# Nanobody substitutions against a Streptomyces DUF2795 domain-containing protein

Target, from Streptomyces sp. WMMB 322: MSMDVTRLEIARHLEPLFAHGGTADRDALLRAVSASRPEVAQVLGQLPVRQFTSLRQIWEYLPQVPIGL

Starting nanobody, numbered sequentially: QVQLQESGGGLEQPGGSLRLSCATSGVTGRILLGGWYRQAPGKQRELVATFILRSDIFYADFVEGRFTISRDNAKNTVYLQMNGLRPEDTAVYYCHAKIEDAATGREDHYWGQGTQVTVSS

Predicted structure:
Amino acid sequence: MSMDVTRLEIARHLEPLFAHGGTADRDALLRAVSASRPEVAQVLGQLPVRQFTSLRQIWEYLPQVPIGL
Amino acid sequence: QVQLQESGGGLEQPGGSLRLSCATSGVTGRILLGGWYRQAPGKQRELVATFILRSDIFYADFVEGRFTISRDNAKNTVYLQMNGLRPEDTAVYYCHAKIEDAATGREDHYWGQGTQVTVSS
């Protein structure tokens, strides 16, 4: 459901990209979410075009996204 | 039964330190979230810090780098190291976990009973 976009749900998709010290830019993050999760893609579209070296770095650009309690 | 037990709360002066511990037991599934909330009298419970899945971490803005969440998987324990304590950190601190049940796949929340942290000048 679109109201359920949470940091936990985003992390479920994106954590593997940062495993083993990996990095990703915004386009890689967008590609990691499937068409079945367009709400997540919409949220990730708010990220700047930059390289991310850890998942933690995205949250400063997404302060309104709840943890997923 | 999943159980969470906090310890390590107490009375401190401003600028002091405390380490909170949360021992977990009875977990049969995947821990999705695991961390700490706090509640001051008359206020809503608020997230302090949590692991998200295995390695990602969230800290609330008010932490301002003063607190560090960590864990020891061999002891099934999550810690909150609290440095630079301020009077506004006075609250009951609750351990929290969101756990996916191995048998059913349902996700449920679990809470400890809380440990009091008091910071007074």
């Amino acid at each position: 459901m679109s109201m359920d976009v949470t940091r936990l749900e985003i992390a479920r998709h994106l954590e593997p990209l940062f495993a083993h010290g990996g990095t990703a830019d915004r386009d890689a993050l967008l590609r990691a979410v499937s068409a079945s999760r367009p709400e997540v893609a919409q949220v990730l579209g708010q990220l700047p075009v930059r390289q991310f070296t850890s998942l933690r770095q995205i949250w400063e650009y997404l302060p309104q996204v709840p943890i997923g309690l | 039964q999943v159980q969470l037990q906090e310890s390590g709360g107490g009375l401190e002066q401003p600028g002091g330190s405390l380490r909170l511990s949360c021992a977990t037991s009875g977990v049969t599934g995947r821990i999705l979230l695991g961390g700490w909330y706090r509640q001051a009298p008359g206020k809503q419970r608020e997230l302090v810090a949590t692991f998200i899945l295995r390695s990602d971490i969230f800290y609330a803005d008010f932490v301002e780098g003063r607190f560090t969440i960590s864990r020891d998987n061999a002891k099934n324990t999550v810690y909150l190291q609290m440095n630079g304590l301020r009077p506004e950190d006075t609250a009951v601190y609750y351990c929290h976990a969101k756990i996916e049940d191995a048998a059913t796949g349902r996700e449920d929340h679990y809470w400890g009973q809380g440990t009091q942290v008091t910071v007074s000048s």

All structures here are computer models, and every effect on binding is predicted from them rather than measured.

## Design 1

In the starting nanobody, the first reference, CDR2 residue Leu53 lies against target Leu8, Ala11, Arg12 and Glu15. Does Leu53 to Phe sacrifice binding strength?

Prediction: Yes, strength is sacrificed. The variant cannot be placed reliably on the target, so contacts offer no explanation.

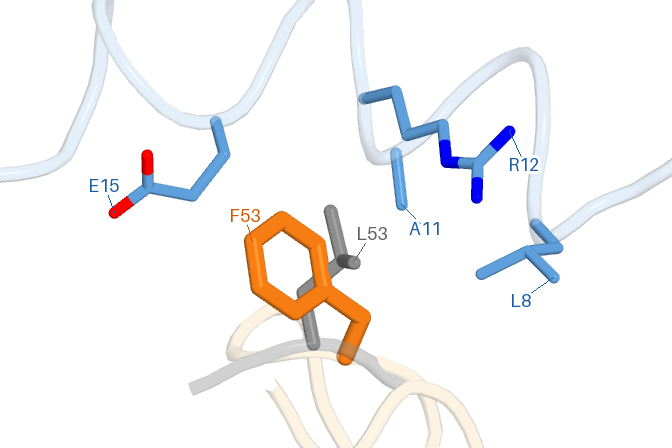
Leu53 to Phe beside target Leu8, Ala11, Arg12 and Glu15, with the old side chain gray, the new one orange and target residues blue. These views use one predicted model apiece and draw its polar contacts as dashes; the description keeps to bonds found in a majority of the models.

## Design 2

The nanobody's Leu32 (CDR1) touches target Leu8, and its Phe58 (CDR2) touches target Arg7 and Ile67. Verdict on Leu32 to Thr with Phe58 to Trp?

Prediction: Detrimental. No dependable binding arrangement emerges. Either the smaller, polar threonine or the bulkier tryptophan could disturb hydrophobic packing.

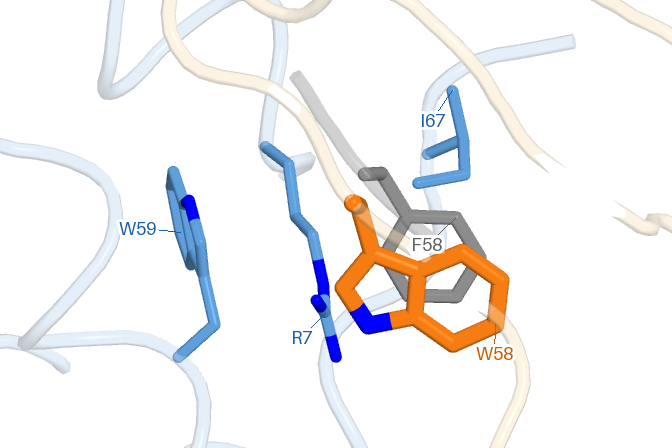
Phe58 to Trp, overlaid on the reference pose, near target Arg7, Trp59 and Ile67.

## Design 3

Leu33 in CDR1 rests on target Leu8 and Ile67. Does the Leu33 to Ile variant lose affinity for the target?

Prediction: Yes, affinity is lost, and the docking is uncertain. Isoleucine branches closer to the backbone than leucine, so shape may matter here.

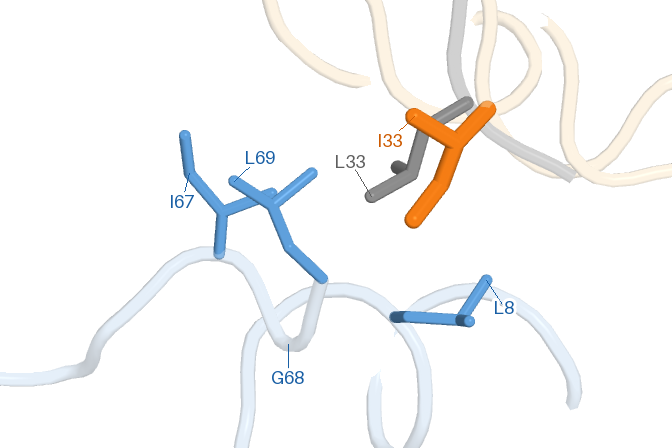
Leu33 to Ile near target Leu8, Ile67, Gly68 and Leu69.

## Design 4

Ser55 in CDR2 hydrogen-bonds to target Glu15, with its backbone also taking part. Does Ser55 to Ile sacrifice binding strength?

Prediction: No, strength improves, and this becomes the reference. Ile55 nestles against target Ala11, Glu15, Phe18, Ala19 and Leu55. The nanobody's Arg30 also gains a salt bridge to Glu15, and its Ile52 reaches target Ile67. Covering nonpolar surface probably outweighs the lost hydrogen bonds.

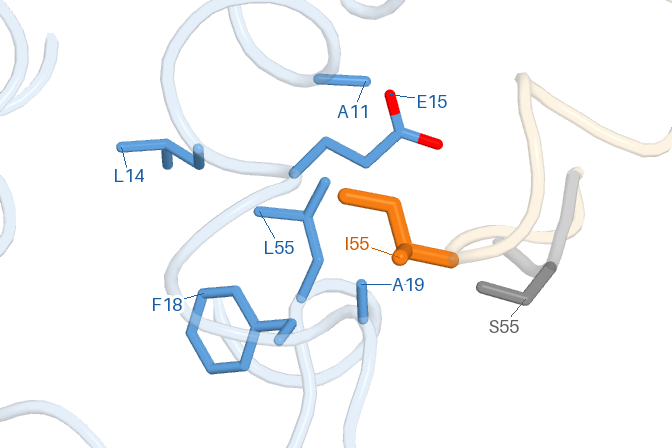
Ser55 to Ile among target Ala11, Leu14, Glu15, Phe18, Ala19 and Leu55.

## Design 5

The nanobody's Leu53 still covers target Leu8, Ala11, Arg12 and Glu15. Verdict on Leu53 to Asp?

Prediction: Strongly detrimental, with no trustworthy model of the complex. Aspartate likely fails because it puts a negative charge against nonpolar surface and near Glu15.

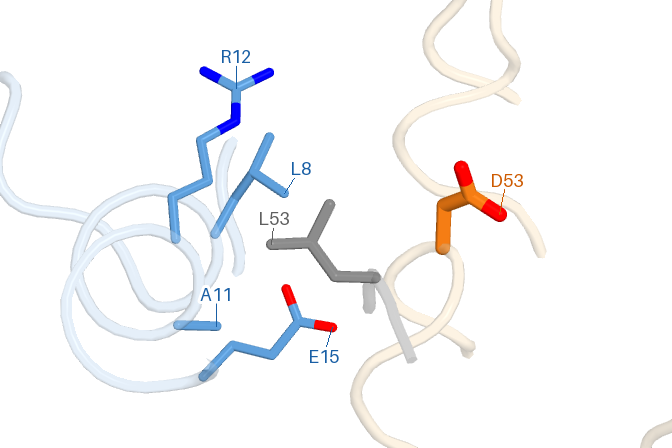
Leu53 to Asp beside target Leu8, Ala11, Arg12 and Glu15.

## Design 6

Glu107 in CDR3 forms a salt bridge with target Arg12. Does the Glu107 to Val variant lose affinity?

Prediction: No, it gains affinity and becomes the reference. Val107 makes no lasting contact with the target, so this bridge appears dispensable, but the gain is unexplained.

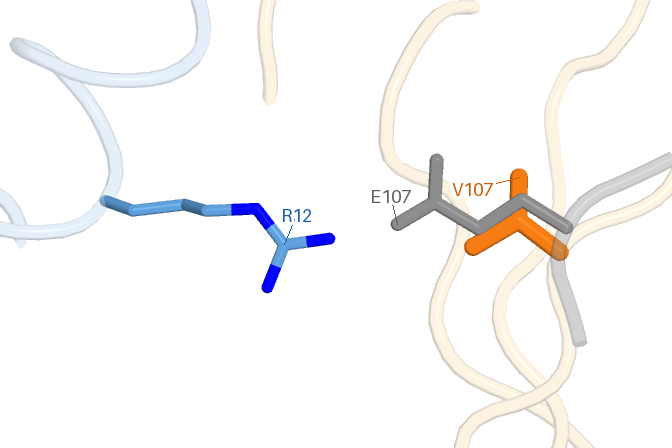
Glu107 to Val with target Arg12.

## Design 7

The nanobody's Leu32 now touches target Leu8 and Arg12, while its Ile55 meets target Ala11, Glu15, Phe18, Ala19 and Leu55. Does Leu32 to Glu with Ile55 to Met sacrifice binding strength?

Prediction: Yes, a great deal. Glu32 keeps the Leu8 contact and forms a salt bridge with Arg12, but the nanobody's Glu100 loses its own bridge to that arginine. Met55 gains a backbone hydrogen bond to Glu15 yet leaves Ala11 and Leu55. Traded charge pairs or thinner packing could be responsible, and neither substitution is tested alone.

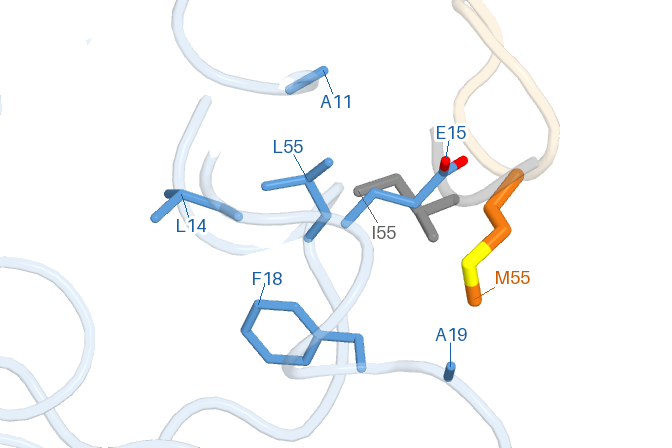
Ile55 to Met among target Ala11, Leu14, Glu15, Phe18, Ala19 and Leu55.

## Design 8

In this reference too, the nanobody's Leu53 sits on target Leu8, Ala11, Arg12 and Glu15. Verdict on Leu53 to Phe here?

Prediction: Strongly detrimental. The binding position is again unresolved, so carrying Ile55 and Val107 is evidently not enough for the nanobody to accommodate the ring.

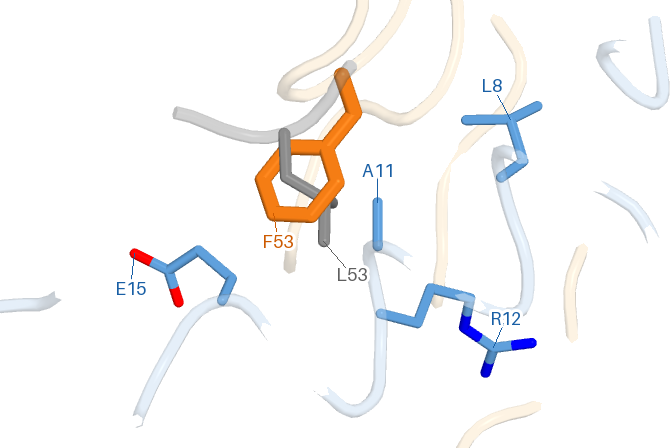
Leu53 to Phe near target Leu8, Ala11, Arg12 and Glu15.

## Design 9

The nanobody's Leu33 now contacts target Leu8 and Leu69, and its Leu53 contacts target Leu8, Ala11, Arg12 and Glu15. Does a variant combining Leu33 to Ile and Leu53 to Phe lose affinity?

Prediction: Yes, much affinity is lost, and no convincing complex forms. Each substitution has been unfavorable alone, and neither appears to compensate for the other.

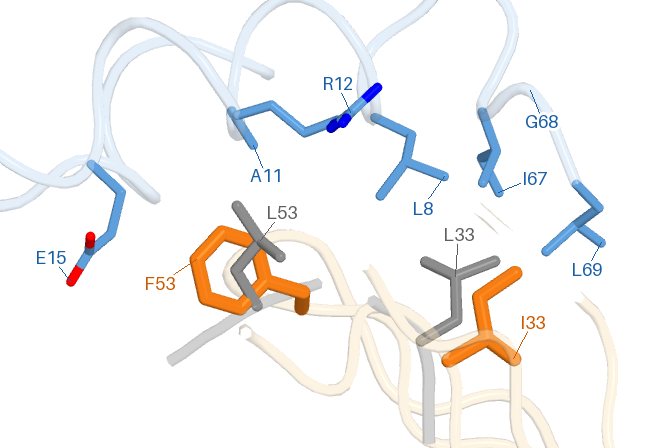
Leu53 to Phe and Leu33 to Ile with target Leu8, Ala11, Arg12, Glu15, Ile67, Gly68 and Leu69.

## Design 10

Ala103 in CDR3 has no persistent target contact, whereas Leu53 in CDR2 lies on the target helix from Leu8 to Glu15. Does Leu53 to Phe with Ala103 to Val sacrifice binding strength?

Prediction: Yes, severely, and the placement stays uncertain. Phe53 alone does similar harm, so this reveals little about Val103.

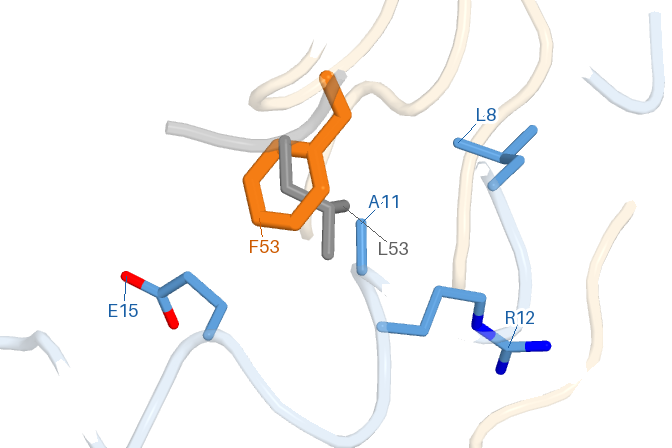
Leu53 to Phe beside target Leu8, Ala11, Arg12 and Glu15.

## Design 11

The nanobody's Leu33 spans target Leu8, in a helix, and Leu69, in a loop. Verdict on Leu33 to Ile alone in this reference?

Prediction: Strongly detrimental, without a settled binding mode. Echoing design 3, this suggests that the site needs leucine's shape as well as its hydrophobicity.

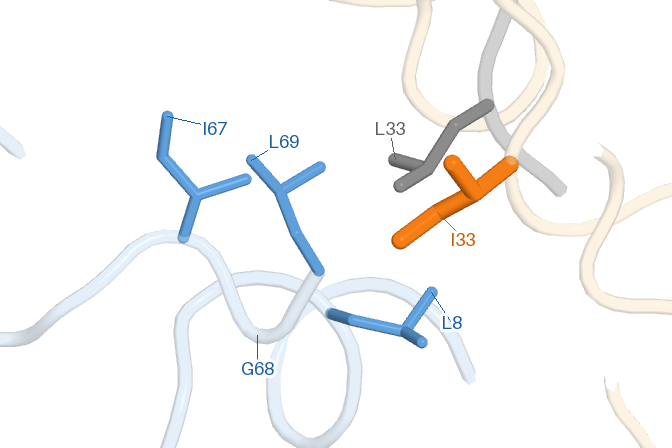
Leu33 to Ile near target Leu8, Ile67, Gly68 and Leu69.

## Design 12

Arg30 in CDR1 forms a salt bridge with target Glu15 but sits close to the similarly charged target Arg12. Does the Arg30 to Phe variant lose affinity?

Prediction: Yes, affinity is lost. Phe30 finds no steady partner, and although other contacts form, the nanobody's Leu32, Leu33 and Ile55 slip off target Arg12, Leu8 and Ala11, respectively. Simply removing the positive charge is apparently not enough to help.

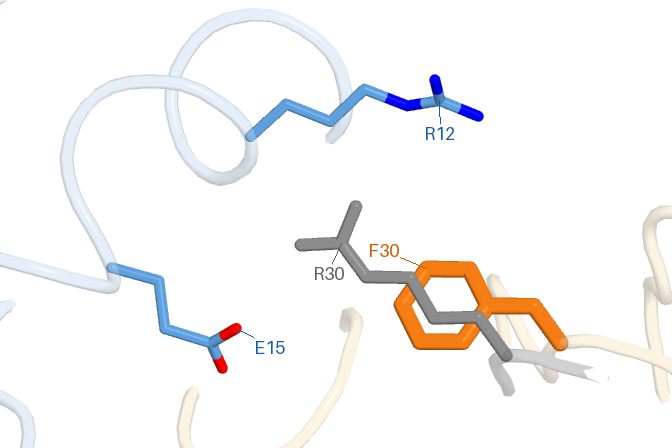
Arg30 to Phe with target Arg12 and Glu15.

## Design 13

Leu32 in CDR1 leans on target Leu8 and Arg12. Does Leu32 to Val sacrifice binding strength?

Prediction: Yes, heavily. Val32 retains Leu8 but misses Arg12, and a new contact between the nanobody's Lys98 and target Leu69 does not compensate. Valine is probably too short to cover the same surface.

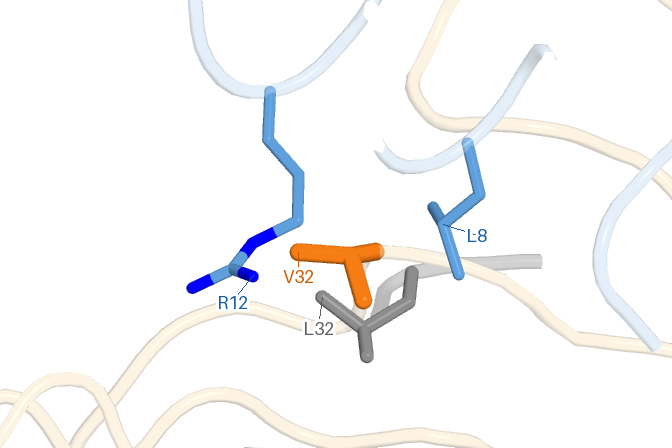
Leu32 to Val with target Leu8 and Arg12.

## Design 14

The nanobody's Leu33 touches target Leu8 and Leu69, and its Arg54 (CDR2) forms a salt bridge with target Glu15. Verdict on Leu33 to Ile with Arg54 to Ile?

Prediction: Strongly detrimental, with no reliable docking. Ile54 cannot make the salt bridge, but Ile33 alone is enough for a large loss.

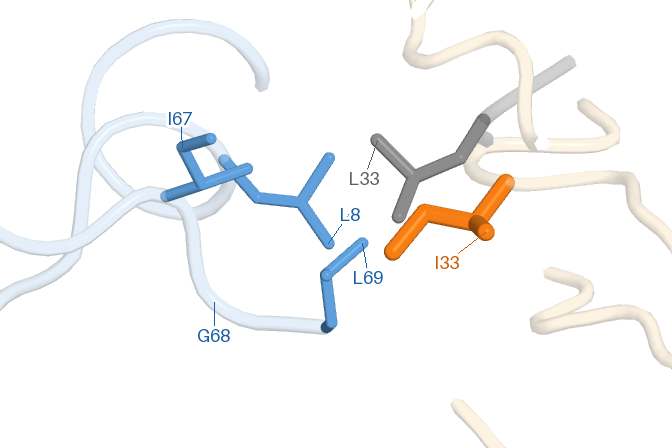
Leu33 to Ile beside target Leu8, Ile67, Gly68 and Leu69.

## Design 15

Ile52 in CDR2 fits against target Arg7, Leu8 and Ile67. Does the Ile52 to Val variant lose affinity?

Prediction: Yes, a large amount, and the complex becomes poorly defined. Trimming one carbon may leave a gap where the target's helix and loop meet.

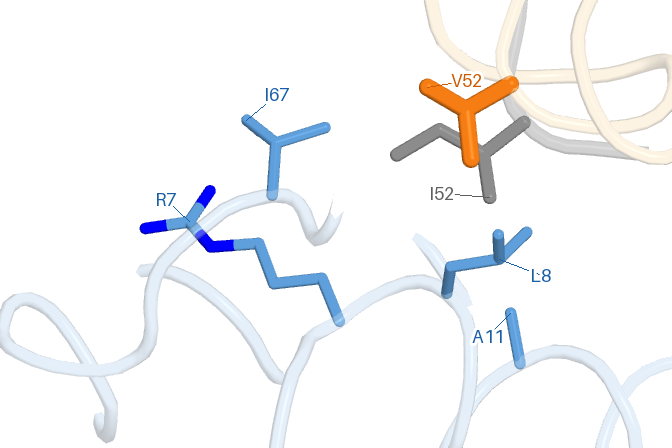
Ile52 to Val among target Arg7, Leu8, Ala11 and Ile67.

## Design 16

The nanobody's Arg30 lies near target Arg12 and pairs with target Glu15, while its Leu53 touches both, along with target Leu8 and Ala11. Does Arg30 to Glu with Leu53 to Phe sacrifice binding strength?

Prediction: No, strength improves, and both substitutions enter the reference. Phe53 lies on Ala11, Arg12 and Glu15. Glu30 makes no stable contact, and the nanobody's Leu32, Leu33 and Leu47 each give up some packing.

Design 8 differs only at position 30, so Glu30 is what makes Phe53 acceptable, perhaps by turning repulsion from Arg12 into attraction. Glu30 without Phe53 is untested.

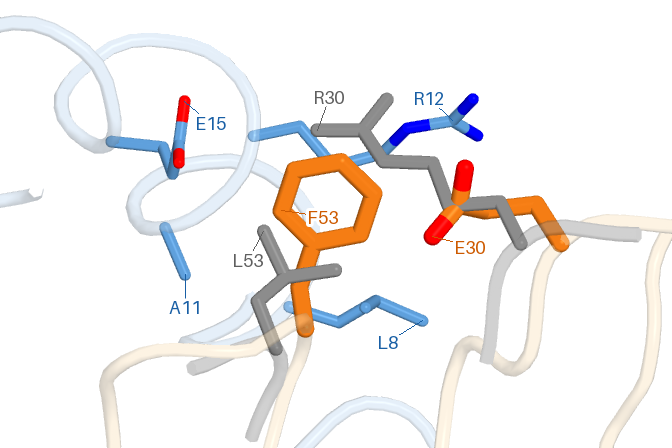
Leu53 to Phe and Arg30 to Glu with target Leu8, Ala11, Arg12 and Glu15.

## Design 17

Gly34 in CDR1 has no consistent target contact, and Ile57 in CDR2 only grazes target Arg56. Verdict on Gly34 to Leu with Ile57 to Arg?

Prediction: Beneficial, and the pair is carried forward. Neither new side chain holds on to the target. However, the nanobody's Glu30 gains a salt bridge to target Arg12, and its Leu32 and Leu33 regain target Arg12 and Leu8, while its Ile55 leaves target Leu55. The effect is probably indirect, perhaps through loop shape, and cannot be assigned to either substitution.

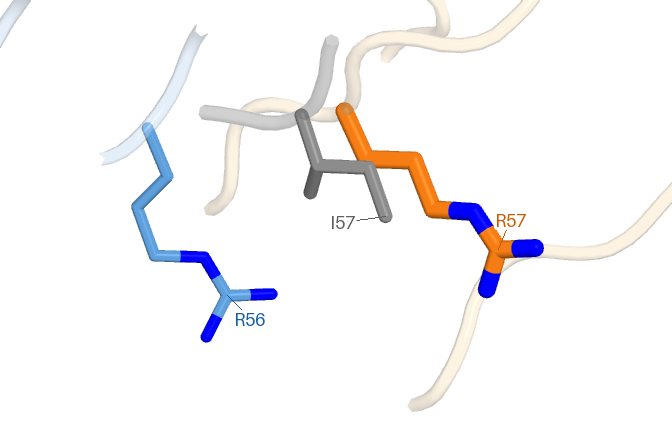
Ile57 to Arg with target Arg56.

## Design 18

The nanobody's Arg54 and Ile55 both press against target Glu15 and make backbone hydrogen bonds to it, and Arg54 adds a salt bridge. Does a variant with Arg54 to Glu and Ile55 to Asp lose affinity?

Prediction: Yes, affinity falls sharply, and no credible arrangement is found. Acidic side chains beside Glu15 likely repel it, though their separate effects are unknown.

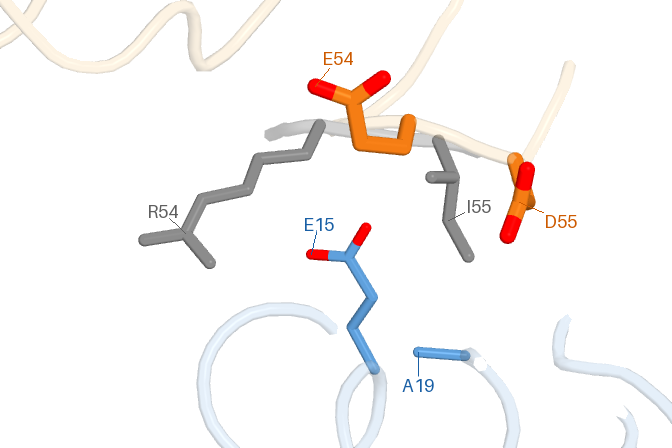
Arg54 to Glu and Ile55 to Asp near target Glu15 and Ala19.

## Design 19

Phe58 in CDR2 rests on target Ile67. Does Phe58 to Leu sacrifice binding strength?

Prediction: Yes, substantially. Leu58 still touches Ile67, but the nanobody's framework residue Leu47 loses target Leu69. The larger ring may help hold the target loop in place.

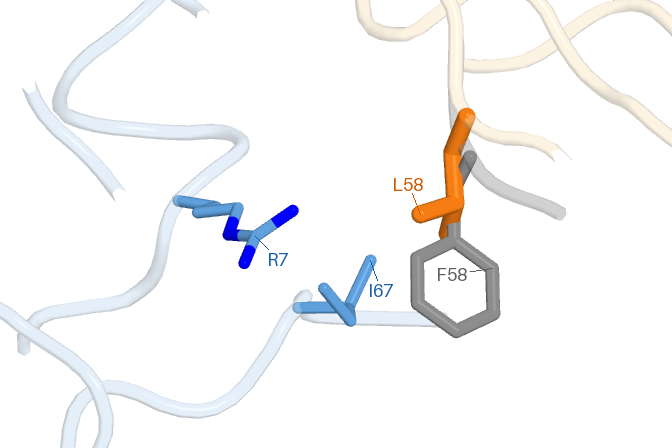
Phe58 to Leu with target Arg7 and Ile67.

## What this target wants from a binder

Design 17 is the best overall, carrying Arg30 to Glu, Gly34 to Leu, Leu53 to Phe, Ser55 to Ile, Ile57 to Arg and Glu107 to Val. It is predicted to bind far better than the starting nanobody, with moderate confidence in the modelled interface.

Final nanobody: QVQLQESGGGLEQPGGSLRLSCATSGVTGEILLLGWYRQAPGKQRELVATFIFRIDRFYADFVEGRFTISRDNAKNTVYLQMNGLRPEDTAVYYCHAKIEDAATGRVDHYWGQGTQVTVSS

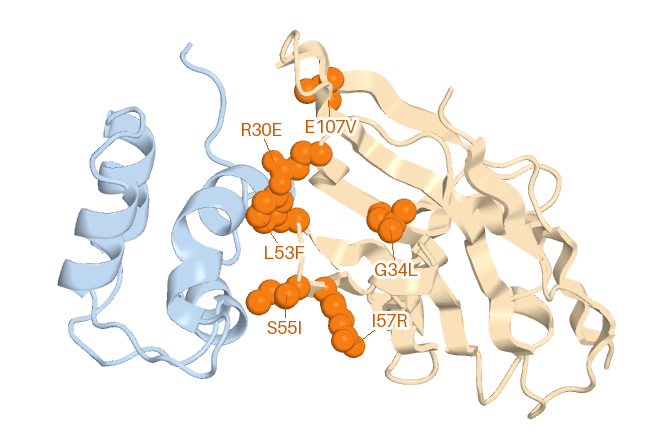
The final complex, with the target pale blue, the nanobody pale orange and side chains that differ from the start as orange spheres.

The predictions favor closely fitted hydrophobic side chains over target Leu8, Ile67 and Leu69, supplied by the nanobody's Leu32, Leu33, Leu47, Ile52 and Phe58. Nanobody position 53 also suits a hydrophobic residue, with phenylalanine succeeding only alongside Glu30, and position 55 favors isoleucine over serine.

Around this core, the models place complementary charges: the nanobody's Glu30 and Glu100 pair with target Arg12, and its Arg54 with target Glu15. The nanobody's Asp56 hydrogen-bonds to target Trp59, and its Lys98 to the backbone of target Gly68, though neither is varied.

The predictions argue against smaller side chains at nanobody positions 32, 52 and 58, isoleucine at 33, aspartate at 53, and acids together at 54 and 55, facing target Glu15.